Shaping a nanobody against Ferredoxin-1

The target is Ferredoxin-1: MAFVVTDNCIKCKYTDCVEVCPVDCFYEGPNFLVIHPDECIDCALCEPECPAQAIFSEDEVPEDMQEFIQLNAELAEVWPNITEKKDPLPDAEDWDGVKGKLQHLER

The starting nanobody, numbered sequentially along the chain rather than by an antibody scheme: EVQLVESGGGLVQTGGSLRLSCTASGSISSMLFLGWYRQVPGTQYELVAGIIDKAHIYYEDSVKGRFTISRDNAKNTLYLQMNSLKPEDTGMYYCAGLQEGERSLSWGQGTQVTVSS

This is the structural model for those sequences.
Amino acid sequence: MAFVVTDNCIKCKYTDCVEVCPVDCFYEGPNFLVIHPDECIDCALCEPECPAQAIFSEDEVPEDMQEFIQLNAELAEVWPNITEKKDPLPDAEDWDGVKGKLQHLER
Amino acid sequence: EVQLVESGGGLVQTGGSLRLSCTASGSISSMLFLGWYRQVPGTQYELVAGIIDKAHIYYEDSVKGRFTISRDNAKNTLYLQMNSLKPEDTGMYYCAGLQEGERSLSWGQGTQVTVSS
């Protein structure tokens, strides 16, 4: 099982999770992060470190966000690897908690 | 492949203390991650405490201030000091580690911790 980055990360991109990942399995787009499912070792370190509470174990991903499982797998193959924490996006606090942000995803 | 062996579990009363040990068959100084997990049968593994990149230490919120993770590289041993134990701390405790170059955790066989009320 892998961990999955879901909706609330979109437009926030806090990156606290990147700092604690021992295998550097995070990949970044313009306003979102994803986890490579084959590189993830299921250590669970990233989940509690996400300020947006956007990271779930694959089997705990809410029913209305199941599409993020495949989205993480697909984007991790094309997006660049991120290994160091960065500043959140400028308006992260305004977008944190906003629902249905997949329409705002920037590829 | 490194072998990990836990010890120090047992039965203890609420408010008591236990110290778990996890001895490795090889050097732990080069491991990228060392951690303690716990499981109640029929549930998923829960990360209790971990050491990342030698300096970063993680604790689950429910154990902060009560549990202390540490290691002795000379003895190739990881420790978990558990104070002020509660019945909800009951479970099988596993040591796990990630060796440099590996793609999966190495796991111990577990040691039972039972906290009676």

All structures and effects on binding described here are computed, not measured.

What happens if the nanobody takes F to Y at position 33, H to Y at 56 and S to R at 104? In CDR1, F33 rests on the target's P22 and L45, while H56 in CDR2 meets V20 and S104 in CDR3 grazes I41. Predicted affinity rises. Y33 adds contact with C43, Y56 gains a hydrogen bond to E49, and R104 remains peripheral. The longer reach of the tyrosines probably helps, though no substitution is tested alone. This design becomes the template, on which further trials are built.

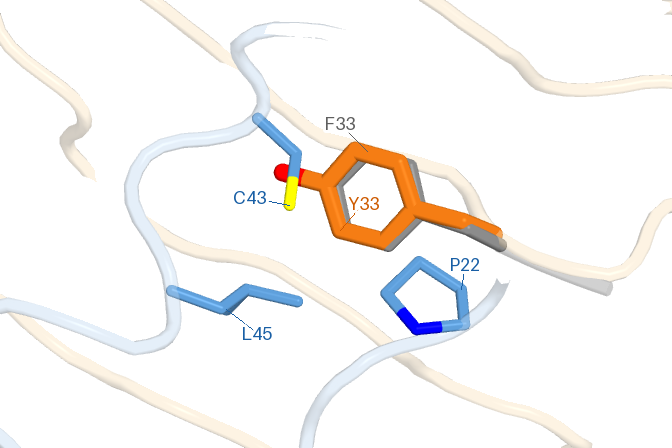
F to Y at binder position 33 near target P22, C43 and L45, with the old side chain gray, the new one orange and target residues blue. Here and below, any dashes link polar atoms that lie close in one sampled model; the text counts only contacts that most of the models share.

How does the template take I to T at 52, R to N at 104 and L to F at 105? Its I52, in CDR2, lies against the target's V20 and L45, R104 skims I41, and L105 in CDR3 covers I41 and C43. Predicted affinity falls sharply, and the template stands. The variant cannot be placed reliably on the target, so its contacts are unknown and the cause is open.

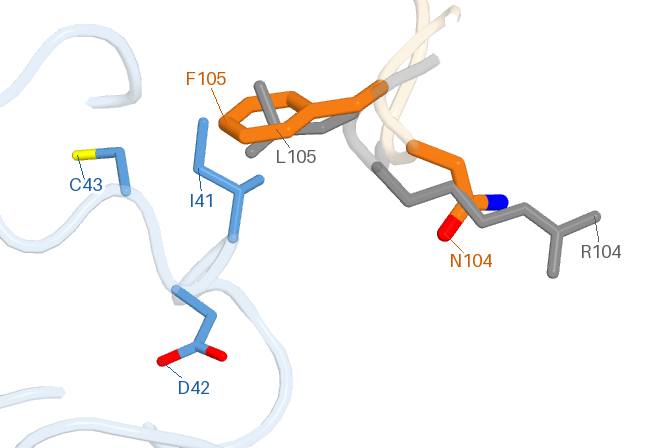
L to F at 105 and R to N at 104, with target I41, D42 and C43.

Suppose the substitutions are I to V at 52 and L to V at 105? Each removes a carbon from a nonpolar side chain, one touching the target's V20 and L45, the other I41 and C43. The variant is expected to be a weaker binder and is dropped. No dependable binding arrangement emerges, though shortening both side chains may loosen the fit.

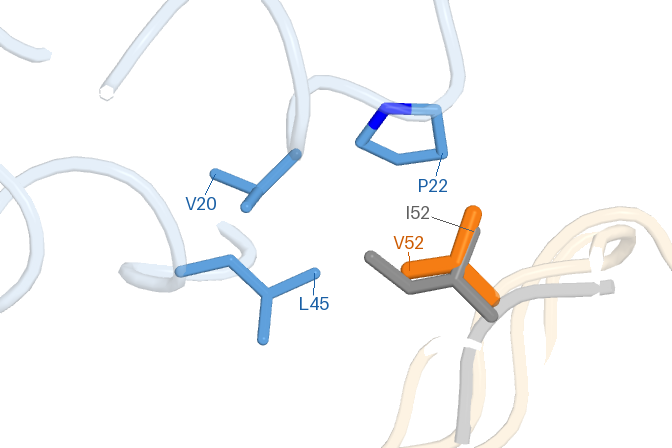
I to V at 52, with target V20, P22 and L45.

What about L to Y at 32, Y to V at 33 and I to F at 52? The binder's L32, in CDR1, brushes P22, Y33 spans P22, C43 and L45, and I52 meets V20 and L45. The result is a large predicted loss, with no trustworthy model of the complex. Valine cannot cover the area of a tyrosine ring, and rings added nearby may not compensate.

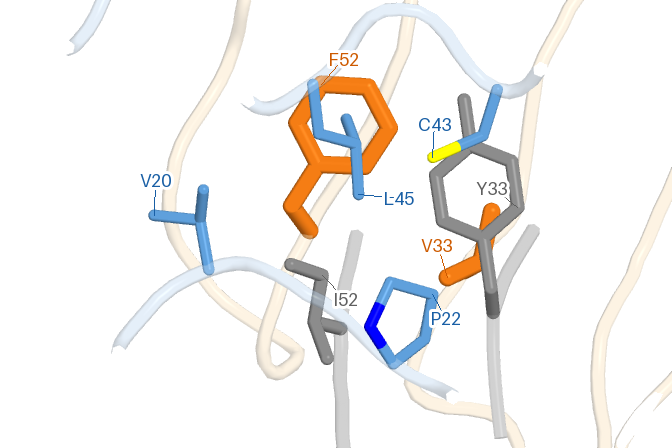
Y to V at 33 and I to F at 52, with target V20, P22, C43 and L45.

Now take Y to H at 33, Y to I at 56 and L to V at 98: which way does the prediction move? Y33 lies over the target's P22, C43 and L45, Y56 touches V20 and hydrogen-bonds to E49, and L98 in CDR3 leans on I41. Predicted affinity is much lower, and the variant's position is uncertain. Histidine is smaller and more polar than tyrosine, and isoleucine has no hydroxyl to offer E49, so either could contribute.

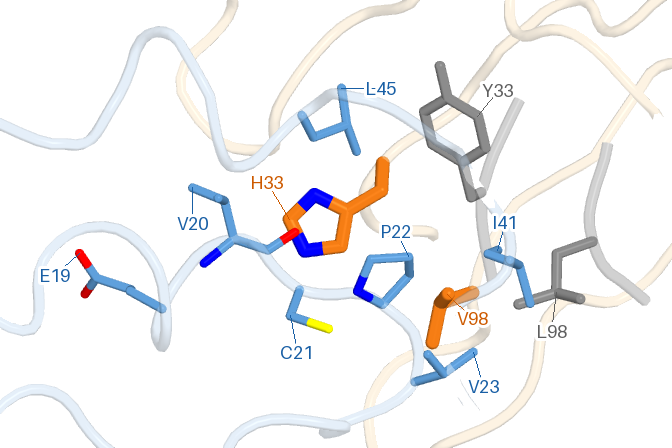
Y to H at 33 and L to V at 98, with target residues including P22, V23, I41 and L45.

What follows from L to F at 32, Y to F at 56 and L to I at 98? In the template, L32 just reaches the target's P22, Y56 engages V20 and E49, and L98 contacts I41. This design is predicted to bind worse. F32 settles against P22 and V23, and I98 keeps I41, but F56 retains only V20. The missing hydrogen bond to E49 is a likely cost, which the extra nonpolar contact apparently fails to repay.

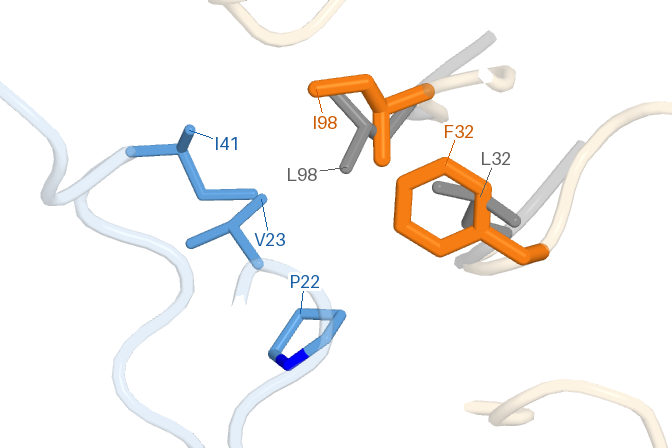
L to I at 98 and L to F at 32, with target P22, V23 and I41.

How do I to F at 52, Y to W at 56 and R to F at 103 fare together? I52 and Y56 share the target's V20, with I52 also on L45 and Y56 bonded to E49, while R103 in CDR3 grazes I41. Predicted affinity falls steeply, and no convincing complex forms in the model. Two enlarged side chains may crowd each other around V20, and tryptophan cannot put a donor where tyrosine holds its hydroxyl.

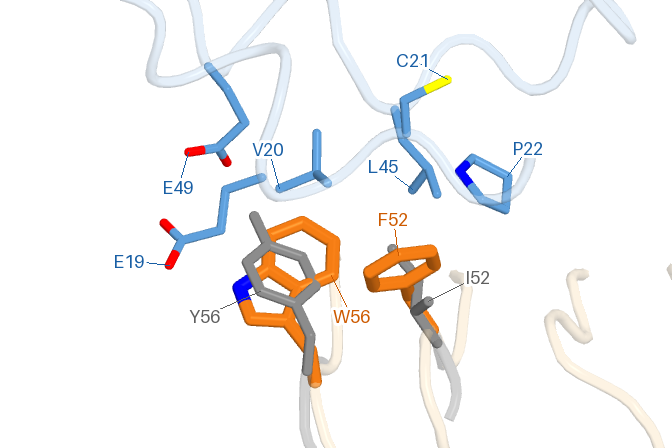
I to F at 52 and Y to W at 56, with target residues including V20, L45 and E49.

Within CDR3, what do L to R at 98 and L to I at 105 do? Both leucines touch the target's I41, and L105 also reaches C43. The pair gives a much weaker predicted binder, with no reliable placement. The target is acidic, but I41 is nonpolar, so a long charged arginine may be a poor neighbour for it. Isoleucine's different branching could matter too.

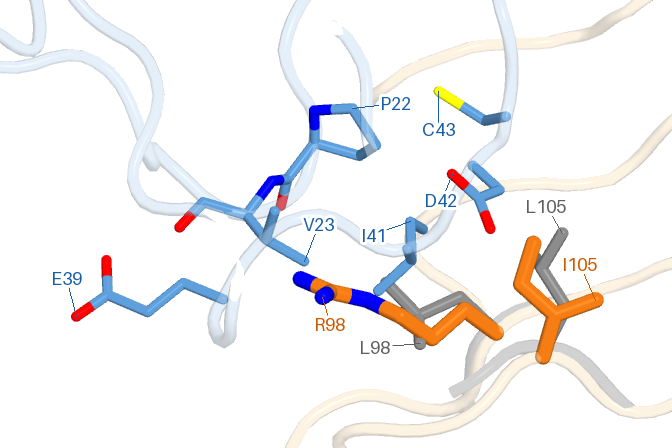
L to R at 98 and L to I at 105, overlaid on the template's pose, with target residues including E39, I41, D42 and C43.

And if the substitutions are Y to M at 33 and I to W at 52? Both original residues contact the target's L45, with Y33 extending to P22 and C43 and I52 to V20. The predicted loss is severe, and the new contacts cannot be read with confidence. Flexible methionine lacks tyrosine's flat face, and tryptophan may be too bulky for position 52.

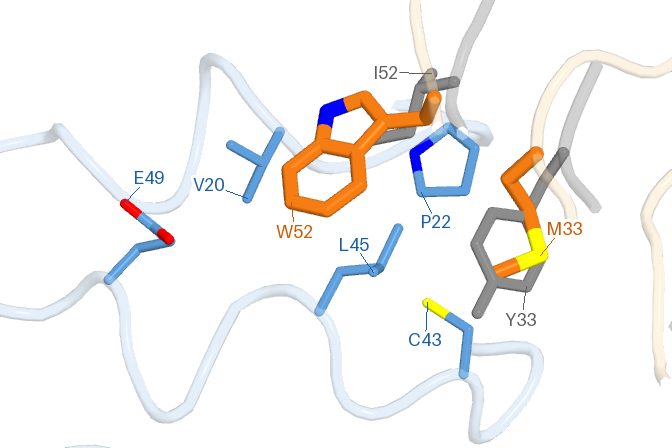
I to W at 52 and Y to M at 33, with target residues including V20, P22, C43 and L45.

Where do L to K at 32, L to F at 98 and L to V at 105 lead? The first leucine lightly touches the target's P22, the second sits on I41, and the third on I41 and C43. Predicted affinity is lower. Yet K32 hydrogen-bonds to the backbone of P22, F98 reaches V23 as well as I41, and V105 keeps its partners while forming a backbone-to-backbone hydrogen bond with I41. The binder's I52 also picks up P22. These contacts do not explain the loss.

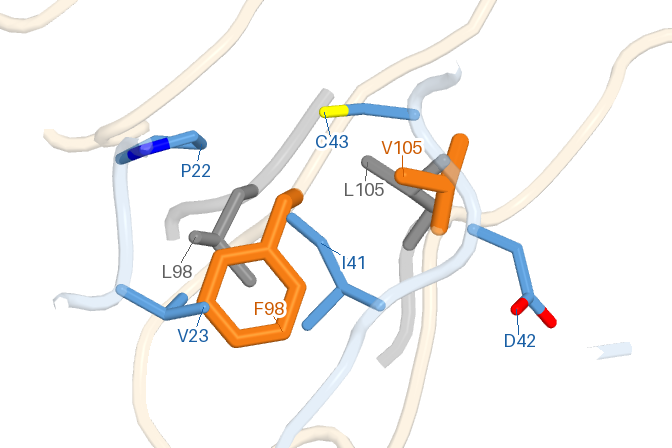
L to V at 105 and L to F at 98, with target residues including V23, I41 and C43.

Consider Y to M at 33, Y to F at 56 and Y to W at 58: what would you expect? Y33 covers the target's P22, C43 and L45, Y56 meets V20 and E49, and Y58 in CDR2 rests on L45 and P48. The variant is predicted to bind far worse, and its orientation is unresolved. M33 and F56 have each appeared in an earlier predicted loss, so W58 need not be responsible.

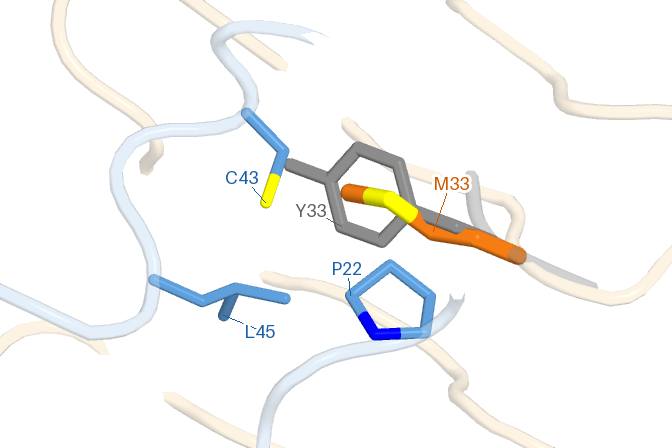
Y to M at 33, with target P22, C43 and L45.

What comes of Y to L at 58 with L to Q at 98? The binder's Y58 lies across L45 and P48, and its L98 against I41. Predicted affinity drops heavily, leaving no credible model of the interface. Plausibly, leucine covers proline less well than a ring does, and glutamine's polar amide suits I41 poorly.

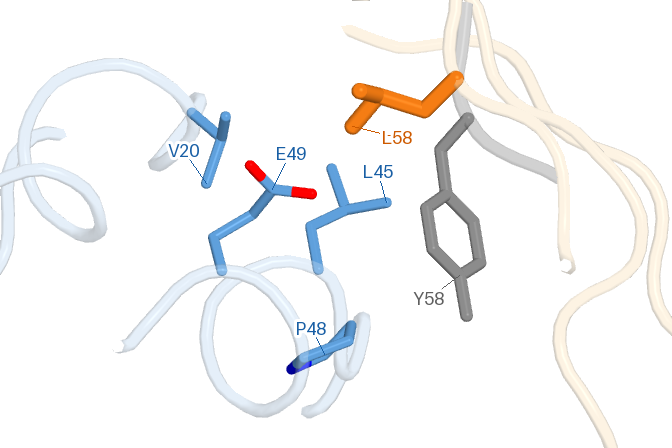
Y to L at 58, with target V20, L45, P48 and E49.

How about I to T at 52, K to R at 54 and R to H at 103? I52 contacts the target's V20 and L45, K54 in CDR2 has no consistent partner, and R103 skims I41. Here there is a predicted gain, and this design becomes the template. R54 forms a salt bridge with D24, while T52 only brushes V20, P22 and L45, and H103 still grazes I41. The bridge is the likeliest reason, since arginine's broad charged tip pairs well with a carboxylate. Threonine at 52 was also part of an earlier large loss, a reminder that a group's outcome does not judge each member.

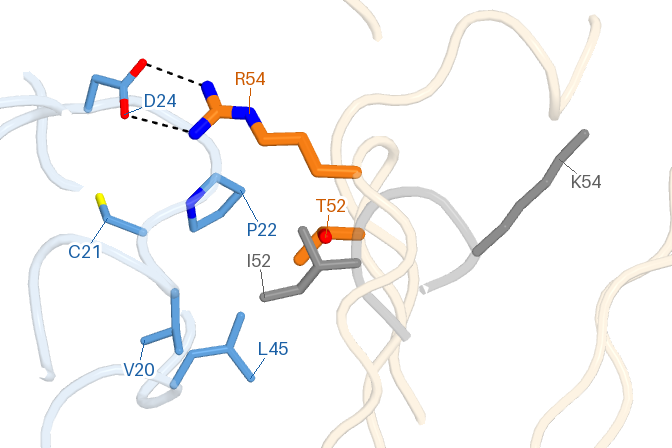
I to T at 52 and K to R at 54, with target residues including V20, P22, D24 and L45.

From this template, what is the effect of L to I at 32, Y to W at 33 and R to K at 54? L32 grazes the target's P22, Y33 lies on P22, C43 and L45, and R54 pairs with D24. Predicted affinity is far lower. The binder shifts: W33 trades P22 for I41, I32 skims P22 and V23, and K54 loses D24. In the binder's framework, Y37 gives up its hydrogen bond to the C43 backbone, and L47 moves from A44 and L45 to C43. T52 gains a firmer contact with P22 and Y56 reaches E19, but the bulkier ring and the lost bridge probably outweigh these.

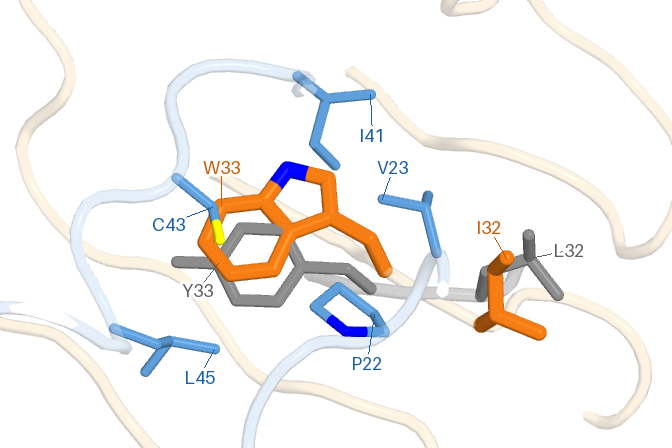
Y to W at 33 and L to I at 32, with target P22, V23, I41, C43 and L45.

What do you make of A to G at 55 and L to A at 98? A55, in CDR2, makes no lasting contact with the target, while L98 touches I41. The variant is expected to be a stronger binder and takes over as the template. G55 stays off the target, A98 still meets I41, and the binder's Y33 now reaches I41 too. Alanine may leave room for a closer fit, or glycine may ease the CDR2 turn; the trial cannot separate the two.

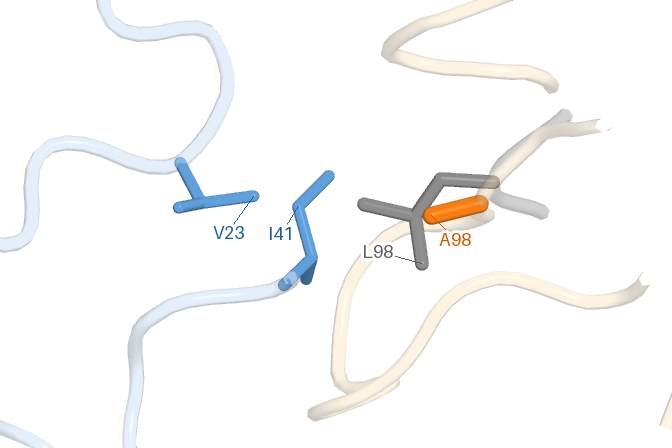
L to A at 98, with target V23 and I41.

What happens with E to L at 102 and L to F at 105? Both sit in CDR3, where E102 lightly touches the target's I41 and L105 rests against it. Predicted affinity falls a long way. L102 loses touch with the target, and although F105 contacts both I41 and C43, Y33 loses I41. The ring may intrude on the fit around I41, which would agree with the earlier loss involving F105.

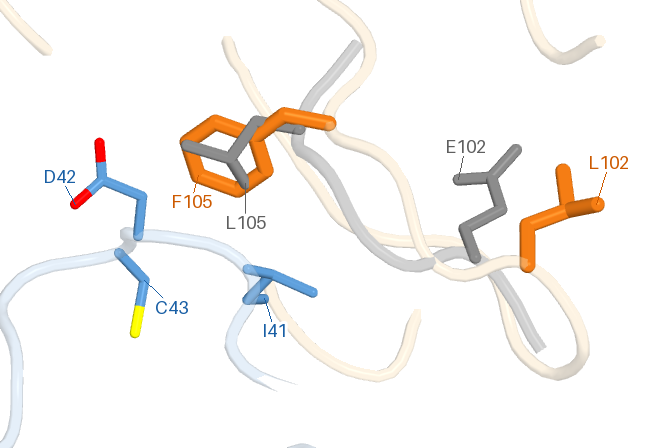
L to F at 105 and E to L at 102, with target I41, D42 and C43.

What about R to W at 54, Y to M at 58 and R to M at 104? R54 bridges to the target's D24, Y58 covers L45 and P48, and R104 skims I41. This variant is predicted to bind worse, so the template stays. W54 lies against V20 and P22, while M58 and M104 keep their predecessors' partners. Losing the salt bridge is the most evident cost, though the ring at 58 may also be missed.

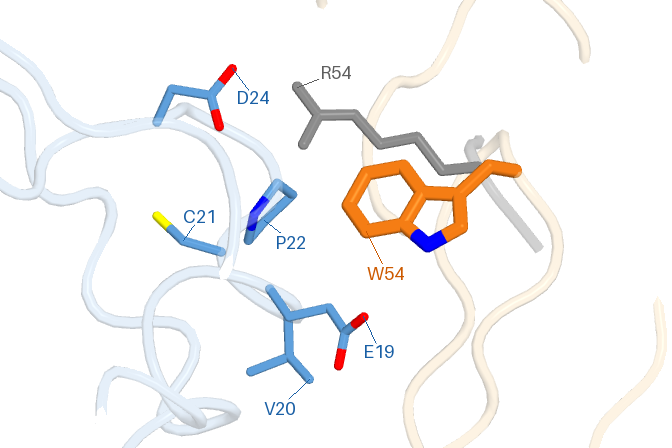
R to W at 54, with target residues including V20, P22 and D24.

The best design overall is the template that gained G55 and A98. It also carries Y33, T52, R54, Y56, H103 and R104, and is predicted to bind far better than the starting nanobody, with a confidently modelled interface.

Its sequence is: EVQLVESGGGLVQTGGSLRLSCTASGSISSMLYLGWYRQVPGTQYELVAGITDRGYIYYEDSVKGRFTISRDNAKNTLYLQMNSLKPEDTGMYYCAGAQEGEHRLSWGQGTQVTVSS

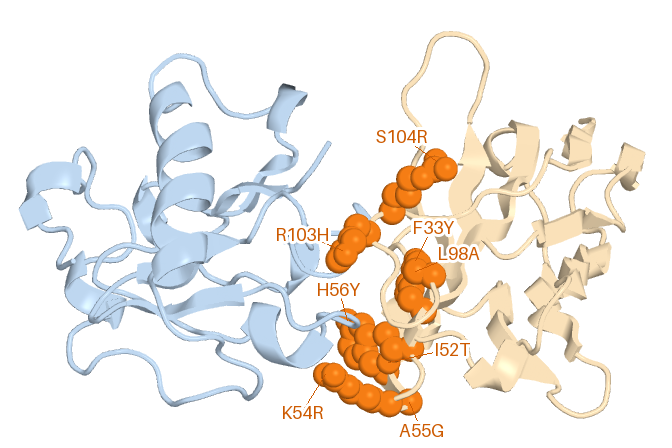
The whole final complex, with the target pale blue, the binder pale orange and side chains that differ from the start as orange spheres.

So what does this target want from a binder? The predictions favor covering its largely nonpolar patch of V20, P22, I41, C43, L45 and P48 with well-fitted side chains. Tyrosine at binder position 33 spans P22, I41, C43 and L45, and tyrosine at 58 covers L45 and P48. Small residues suit the spaces nearby, with T52 against P22 and A98 against I41, which L105 also touches. The framework contributes L47 on A44 and L45, and Y37's hydrogen bond to the C43 backbone.

Around that patch, the predictions favor specific polar partners: arginine at 54 for D24 and tyrosine at 56 for E49. In the final model, H103 also hydrogen-bonds to the D38 backbone and touches E39. They disfavor replacing the tyrosines at 33, 56 and 58, giving up R54, placing rings at 52 or 105, and putting long polar side chains at 98. Because substitutions always came in groups, these preferences are inferences, but together they suggest that fit and well-placed polar groups matter more than added bulk.